Fitting a nanobody to RNA exonuclease 4-like

The target was an RNA exonuclease 4-like protein from Bilateria, possibly a single domain of it. Its site combined helices, strands and loops, with hydrophobic side chains set among charged and polar ones.

Target sequence: MDCEMVGVGEQGKQSVLARVSLVNQFGNCIYDKYVKPLEPVTDYRTSVSGIRPEDIANGEDFKTVQKEVYDIVSPKNRILVGHALRNDLRVLILDHIIPKSRIRDTAIYFKKMLKGKTPSLKRLTSQLLGANIQCGEHDSVQDAKAAMMLYTMYKKKWSQRKRKLNNQLLNK

Starting nanobody: EVQLVESGGGLVQAGESLRLSCAASGSISNIYLMGWYRQPPGKQREGVAAILWFGITSYAESVKGRFAISKANAKNTVYLQMNSLRPEDTAVYYCKVRTPSGEYWGQGTQVTVSS

Backbone model:
């Protein structure tokens, strides 16, 4: 899963959902919707988000998109994969609904593996997949696919790391 | 301009029950989520329970099976039924509402569970 956001409110500071894309485990797009914010957009952030006024004008209702995304990701056997998913889930208002045990965040996993700052999806994709993304405006379908490819490549090690981290948190 | 008023907190013994209420008023248009958070003594605020506008609920693992969130749609009111209370449930409990205009918090209500 990946989201694109636009700015609302004073100086465009508040981020709201403008696009959400989901791909399956093979990287095929299964959901891709633009979302019409209920507040006036004050900053489309087009140079990064790729969102334009016409995308928003024809966008889907937020409640409809939220429910559809929930229905796709809620089955108990599904794992949600993405990069820096906390903000994406927050703008979907699903950040307290989807159990952490069903989330796989490439930003969190590779931050520890690379022993540094939170790595960008662009950097991970270049270094580990040999592919270039985000060479201009972001595309949430492409970004979701890149995150899935990174997860698939490392998922065996990921499962072992996930158990170890959970055991460390439980030792409080 | 949304106002949230919590009630139902107090002092109880371990194993007893409390019911928290939160009434939303003011400029309420579309409510996406209503929920309960708590701040234990000396700790950061943590999520307890939430309910989406289409009725899906979520609970923190520590309260699952003991707490139940519900809402009265006609009154814009959310409830937290807290059963089998433990000393570690002692906290200030906050109501939260998410709307298109943003996120709103109540003043908090103290819940104290004595052993």
């Amino acid at each position: 899963m990946d989201c694109e956001m636009v700015g609302v409110g004073e100086q465009g500071k508040q981020s709201v959902l403008a696009r959400v894309s989901l791909v399956n485990q093979f990287g095929n797009c299964i959901y891709d919707k633009y979302v019409k914010p209920l507040e006036p957009v004050t900053d489309y952030r087009t140079s990064v988000s790729g969102i334009r006024p016409e995308d928003i004008a024809n966008g889907e209702d937020f409640k409809t998109v939220q429910k559809e995304v929930y229905d796709i990701v809620s089955p108990k056997n599904r794992i949600l994969v993405g990069h820096a998913l906390r903000n994406d889930l927050r703008v979907l208002i699903l950040d307290h609904i989807i159990p952490k045990s069903r989330i796989r965040d490439t930003a969190i996993y590779f931050k520890k593996m690379l022993k540094g700052k939170t790595p960008s999806l662009k950097r991970l994709t270049s270094q580990l997949l040999g592919a270039n993304i985000q060479c201009g405006e972001h595309d949430s379908v492409q970004d979701a696919k890149a995150a899935m490819m990174l997860y698939t490549m490392y998922k065996k090690k990921w499962s072992q790391r996930k158990r170890k981290l959970n055991n460390q948190l439980l030792n409080k | 301009e949304v106002q949230l008023v919590e009630s139902g907190g107090g002092l109880v013994q371990a194993g007893e029950s409390l019911r928290l209420s939160c009434a939303a008023s003011g400029s309420i248009s579309n409510i996406y989520l209503m929920g309960w958070y708590r701040q234990p003594p000396g700790k950061q605020r943590e999520g307890v329970a939430a309910i989406l506008w289409f009725g899906i609920t979520s609970y923190a693992e520590s309260v699952k099976g003991r707490f139940a969130i519900s809402k009265a749609n006609a009154k814009n009111t959310v409830y937290l039924q807290m059963n089998s209370l433990r000393p570690e449930d002692t906290a200030v409990y906050y109501c939260k509402v998410r709307t298109p205009s943003g996120e709103y918090w109540g003043q908090g209500t103290q819940v104290t569970v004595s052993s």

Numbering runs sequentially along each chain, not by an antibody scheme. All structures and outcomes were computed, and none was measured by experiment. Each round modified the running best, initially the starting nanobody, whose position on the target was uncertain.

In round one, the binder was changed by S58N in CDR2, with no net effect on predicted binding. One small polar side chain replaced another, and neither design could be placed reliably enough to assign contacts.

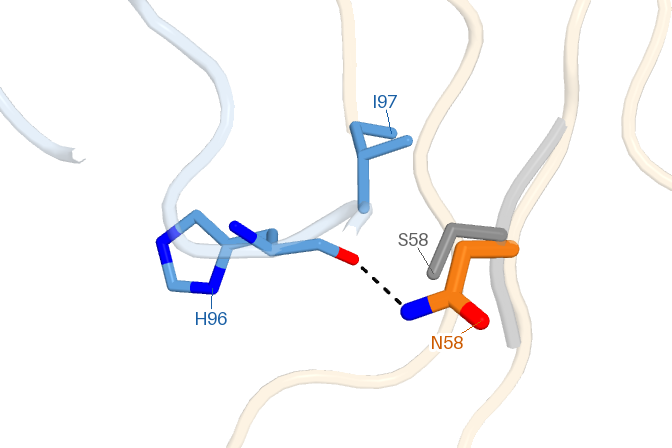
S58N near target His96 and Ile97, with the old side chain gray, the new one orange and target residues blue. Each close-up shows one of several predicted models, with close polar atoms joined by dashes; only those that persist from model to model count as bonds in the text.

In round two, the predicted affinity conferred by I31R in CDR1 and F54Y in CDR2 roughly equalled that of the running best. Adding a positive charge and a ring hydroxyl left the binding mode unresolved.

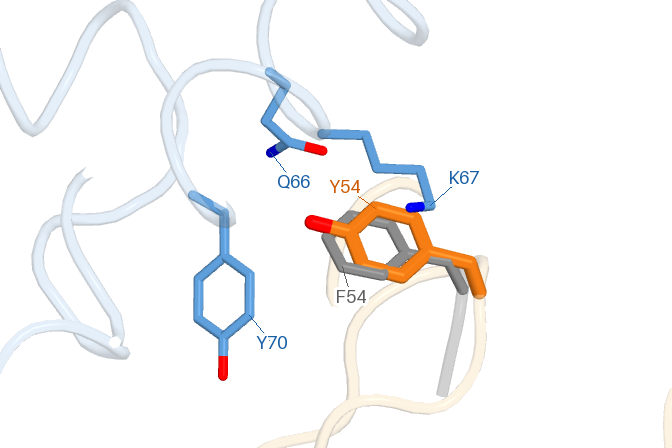
F54Y with target Gln66, Lys67 and Tyr70.

In round three, G55D and I56V in CDR2 improved predicted binding and were carried forward. The nanobody now took a defined position, with its Val56 against the helical target residue Tyr70, whose ring suits a hydrophobic neighbour. Binder Asp55 had no consistent partner, but neither substitution could be credited alone.

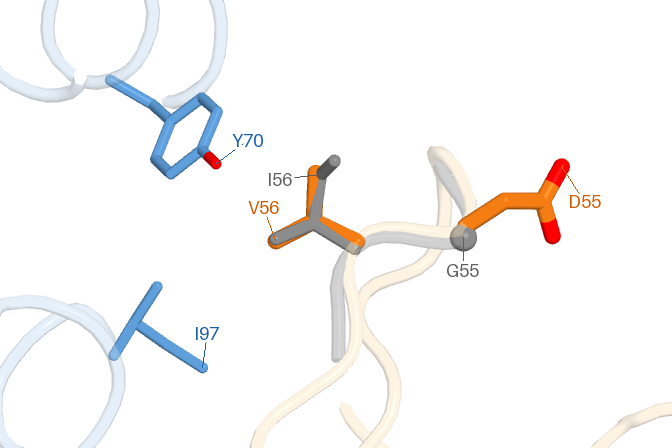
I56V and G55D with target Tyr70 and Ile97.

Round four evaluated G102R in CDR3, and the result was a tighter predicted binder than the running best. Where glycine had made no lasting contact, arginine formed a salt bridge with Glu39 in a target loop. Binder Ser101 gained a hydrogen bond to the same glutamate, binder Pro100 met target Phe62, and binder Tyr32 replaced Asn30 against target Leu38. This wider settling may have mattered as much as the charge pair. G102R was kept.

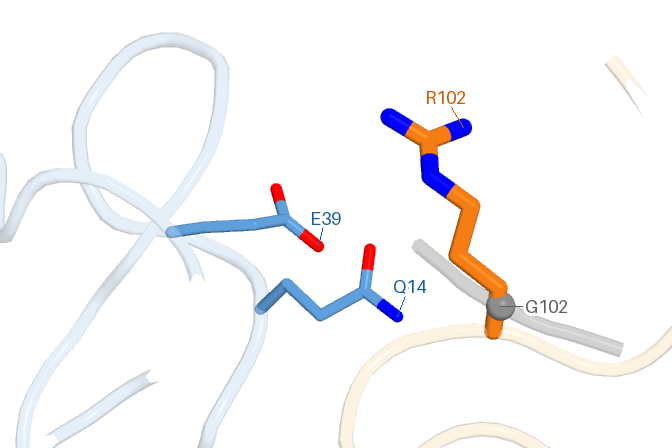
G102R with target Gln14 and Glu39.

Where R98E was made in CDR3, in round five, modelled affinity was preserved. Arginine had hydrogen-bonded to the backbone of target Arg90 and paired with target Asp95. Glutamate retained only the packing against target Ile93 and put a like charge beside Asp95. The contacts did not explain this tolerance, and the binder kept Arg98.

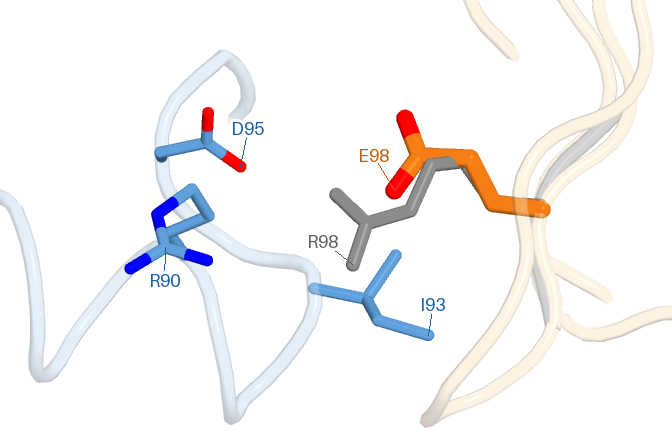
R98E with target Arg90, Ile93 and Asp95.

Round six changed the binder by W53Q in CDR2 and S101N in CDR3, and what followed was severe impairment of predicted binding. The tryptophan had lain against target Lys63 and Lys67 and hydrogen-bonded to Gln66. The serine had hydrogen-bonded to target Glu39 and, through its backbone, Gln14. The variant had no dependable placement and was discarded, with either substitution possibly responsible.

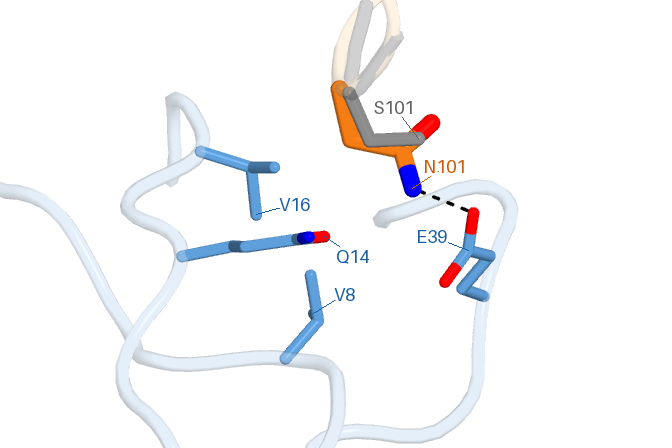
S101N with target Val8, Gln14, Val16 and Glu39.

In round seven, the computed affinity conferred by P100F in CDR3 about matched that of the running best. Proline touched target Leu38 and Phe62, and the larger phenylalanine also reached Val16 and Pro37. The extra hydrophobic coverage apparently added little, and proline stayed.

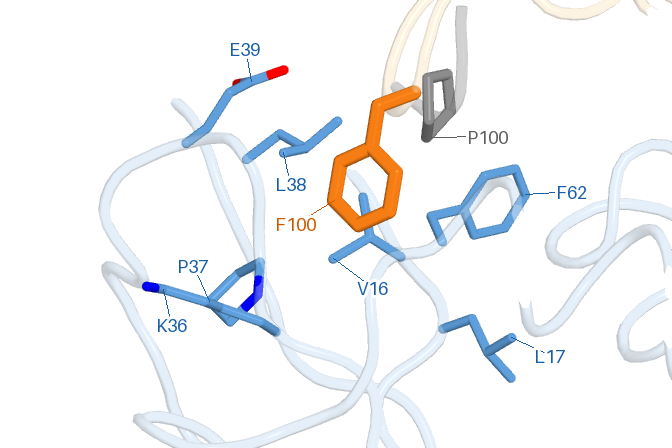
P100F with target residues including Val16, Pro37, Leu38 and Phe62.

In round eight, N30D in CDR1 and S58A in CDR2 improved modelled binding, and both were retained. Asparagine had only grazed target Leu38 and Lys63, whereas aspartate formed a salt bridge with that lysine. Alanine gave up serine's hydrogen bond to the backbone of target His96 but still rested on Ile97. The charge pair, a less polar neighbour for the isoleucine, or both may have helped.

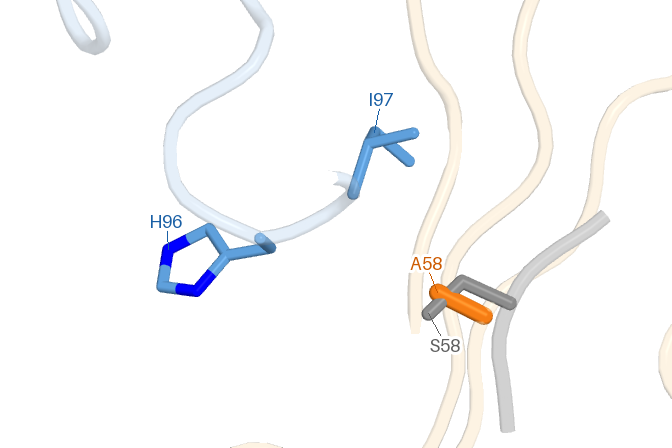
S58A with target His96 and Ile97.

Round nine evaluated I28T in CDR1, and the variant was predicted to bind about as tightly as the running best. Neither side chain steadily engaged the target, which probably explained the indifference. Binder Asp30 picked up contact with target Leu38, but the substitution was not adopted.

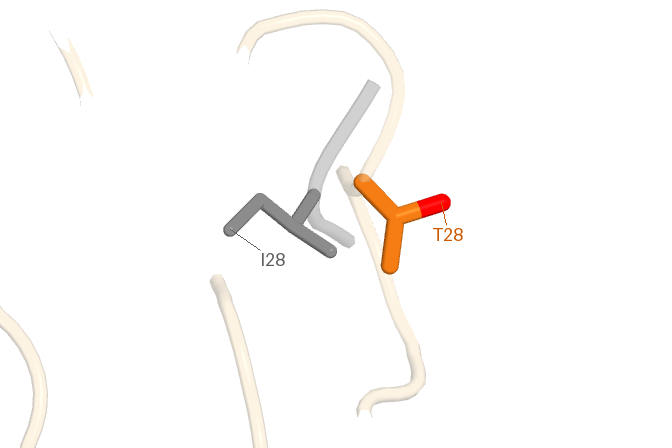
I28T, with no target residue near enough to be drawn.

Where L52P and A58L were made in CDR2, in round ten, predicted affinity fell steeply. Both positions still touched target Ile97, and binder Phe54 gained contact with target Gln66, so the contacts offered no explanation. Proline may have strained the backbone, or the larger leucine may have crowded the interface. Both were dropped.

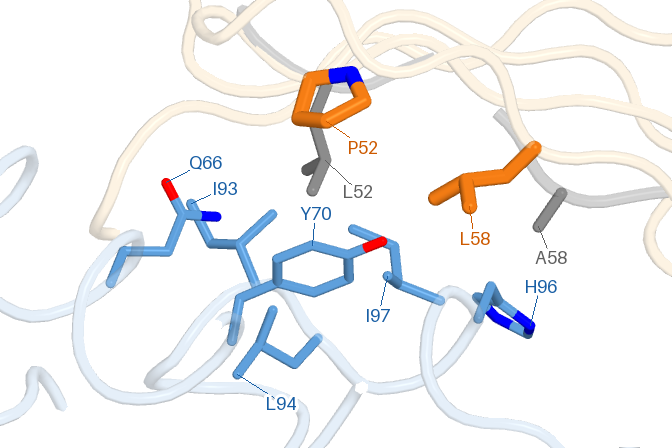
L52P and A58L with target residues including Gln66, His96 and Ile97.

Round eleven changed the binder by L52Y alone, and predicted binding was impaired. Tyrosine kept leucine's contact with target Ile97, added Ile93 and Leu94, and hydrogen-bonded to the Ile93 backbone. Meanwhile binder Val56 took over from Ala58 against target Ile97, suggesting that the bulky ring shifted CDR2 unfavorably. Leucine remained.

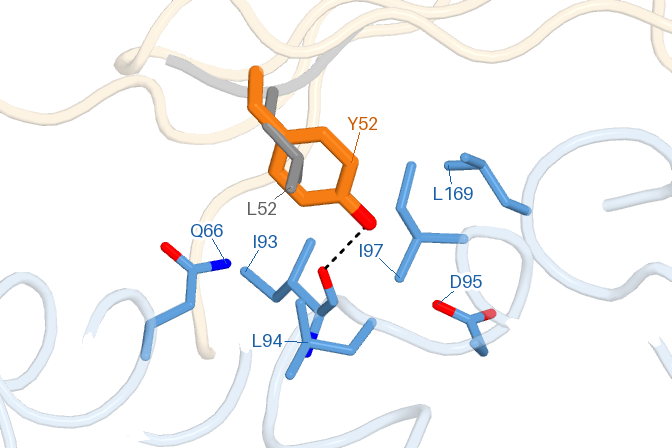
L52Y with target residues including Ile93, Leu94 and Ile97.

In round twelve, the expected affinity conferred by L52G trailed far behind that of the running best. Glycine lost the contact with target Ile97, and although binder Val56 now reached that residue, it evidently could not compensate. Leucine, again retained, seemed to offer a fitting size and shape without glycine's flexibility.

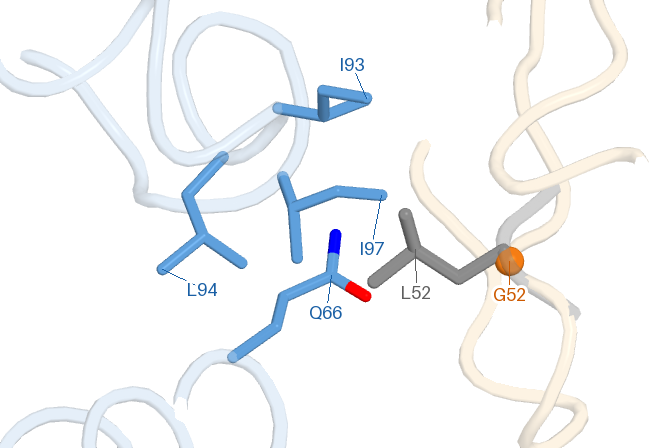
L52G with target Gln66, Ile93, Leu94 and Ile97.

In round thirteen, Y32D in CDR1 and R102T in CDR3 had no net effect on predicted binding and were set aside. Tyrosine had covered target Leu38, Phe62, Lys63 and Ile93, whereas aspartate kept Ile93 and hydrogen-bonded to Gln66. Threonine merely brushed target Glu39, so that salt bridge appeared dispensable here. New contacts may have offset the losses, as binder Asp30 met target Leu38 and the backbone of binder Ile31 hydrogen-bonded to target Lys63.

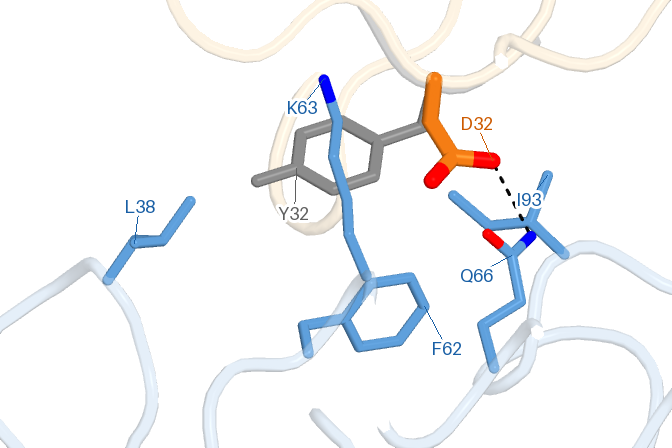
Y32D with target Leu38, Phe62, Lys63, Gln66 and Ile93.

Round fourteen evaluated W53Q in CDR2 with P100Q in CDR3, giving a far looser predicted binder, which was rejected. Binder Gln53 still engaged target Lys63 and Gln66 but lost Lys67. Binder Gln100 lost target Ile93, yet added Val16, Pro37 and a hydrogen bond to the Leu38 backbone. W53Q had now accompanied two large losses, suggesting that the broad indole suited the lysines' hydrocarbon stems, although it was never substituted alone.

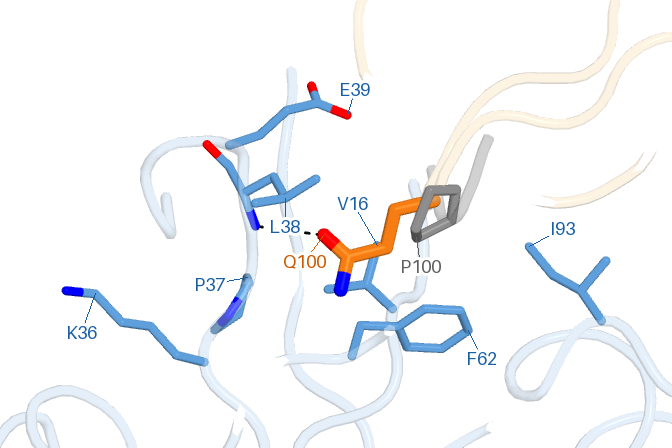
P100Q with target residues including Val16, Pro37, Leu38 and Phe62.

Where Y32T in CDR1 and F54Y in CDR2 were made, in round fifteen, computed affinity was preserved. Threonine held target Phe62 and Ile93 while releasing Leu38 and Lys63. Binder Tyr54 kept phenylalanine's contacts with target Lys67 and Tyr70 and added a hydrogen bond to Gln66. Binder Asp30, Ile31 and Ser101 also gained contacts, perhaps balancing the smaller threonine. The running best stood.

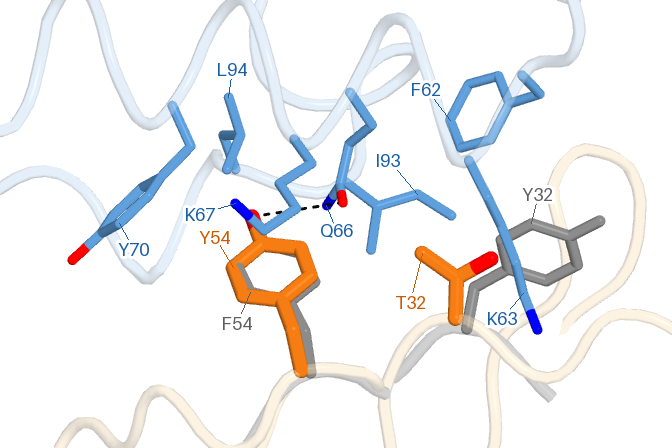
Y32T and F54Y with target residues including Phe62, Gln66, Tyr70 and Ile93.

Round sixteen changed the binder by Y32I and M34W in CDR1, and predicted binding was enhanced, so both were kept. Isoleucine retained target Phe62, Lys63 and Ile93, leaving Leu38 to binder Asp30, while the backbone of binder Ser29 hydrogen-bonded to target Lys63. Neither methionine nor tryptophan consistently touched the target. A snugger hydrophobic fit or internal support for the loops may have contributed, but the two were not separated.

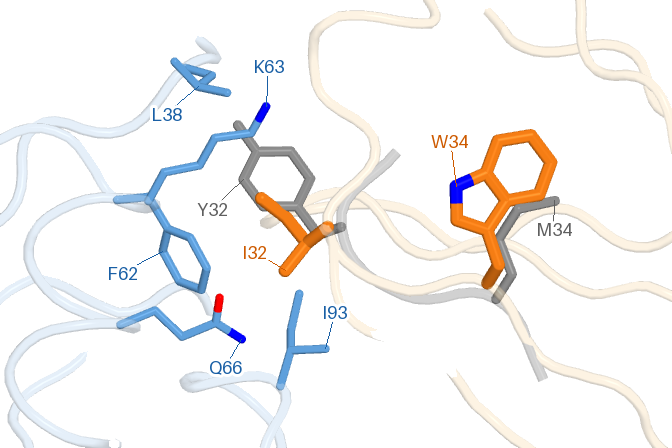
Y32I and M34W with target Leu38, Phe62, Lys63, Gln66 and Ile93.

The best design overall carried N30D, Y32I, M34W, G55D, I56V, S58A and G102R. It had a confidently modelled interface and was predicted to bind far better than the start.

Final nanobody: EVQLVESGGGLVQAGESLRLSCAASGSISDIILWGWYRQPPGKQREGVAAILWFDVTAYAESVKGRFAISKANAKNTVYLQMNSLRPEDTAVYYCKVRTPSREYWGQGTQVTVSS

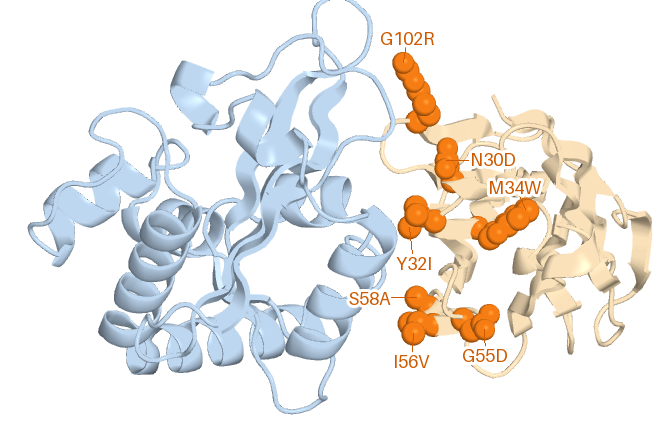
The final complex, with the target pale blue, the binder pale orange and side chains differing from the start as orange spheres.

The predictions favored a closely fitted, largely hydrophobic CDR2. The clearest preference was for binder Leu52 against target Ile97, which the small binder Ala58 also touched. The binder's aromatic Trp53 and Phe54, together with Val56, covered the target helix from Lys63 to Tyr70. Binder Ile32, Leu33 and Pro100 shared target Leu38, Phe62 and Ile93, although positions 32 and 100 tolerated other side chains.

Among polar contacts, the predictions favored arginine over glycine at binder position 102, joining Ser101 at target Glu39. Binder Asp30 arrived with a gain, though its salt bridge was absent from the final model, and binder Arg98 paired with target Asp95 but proved replaceable. The changes to avoid were glycine or tyrosine at binder position 52, L52P combined with A58L, and probably the loss of the Trp53 ring.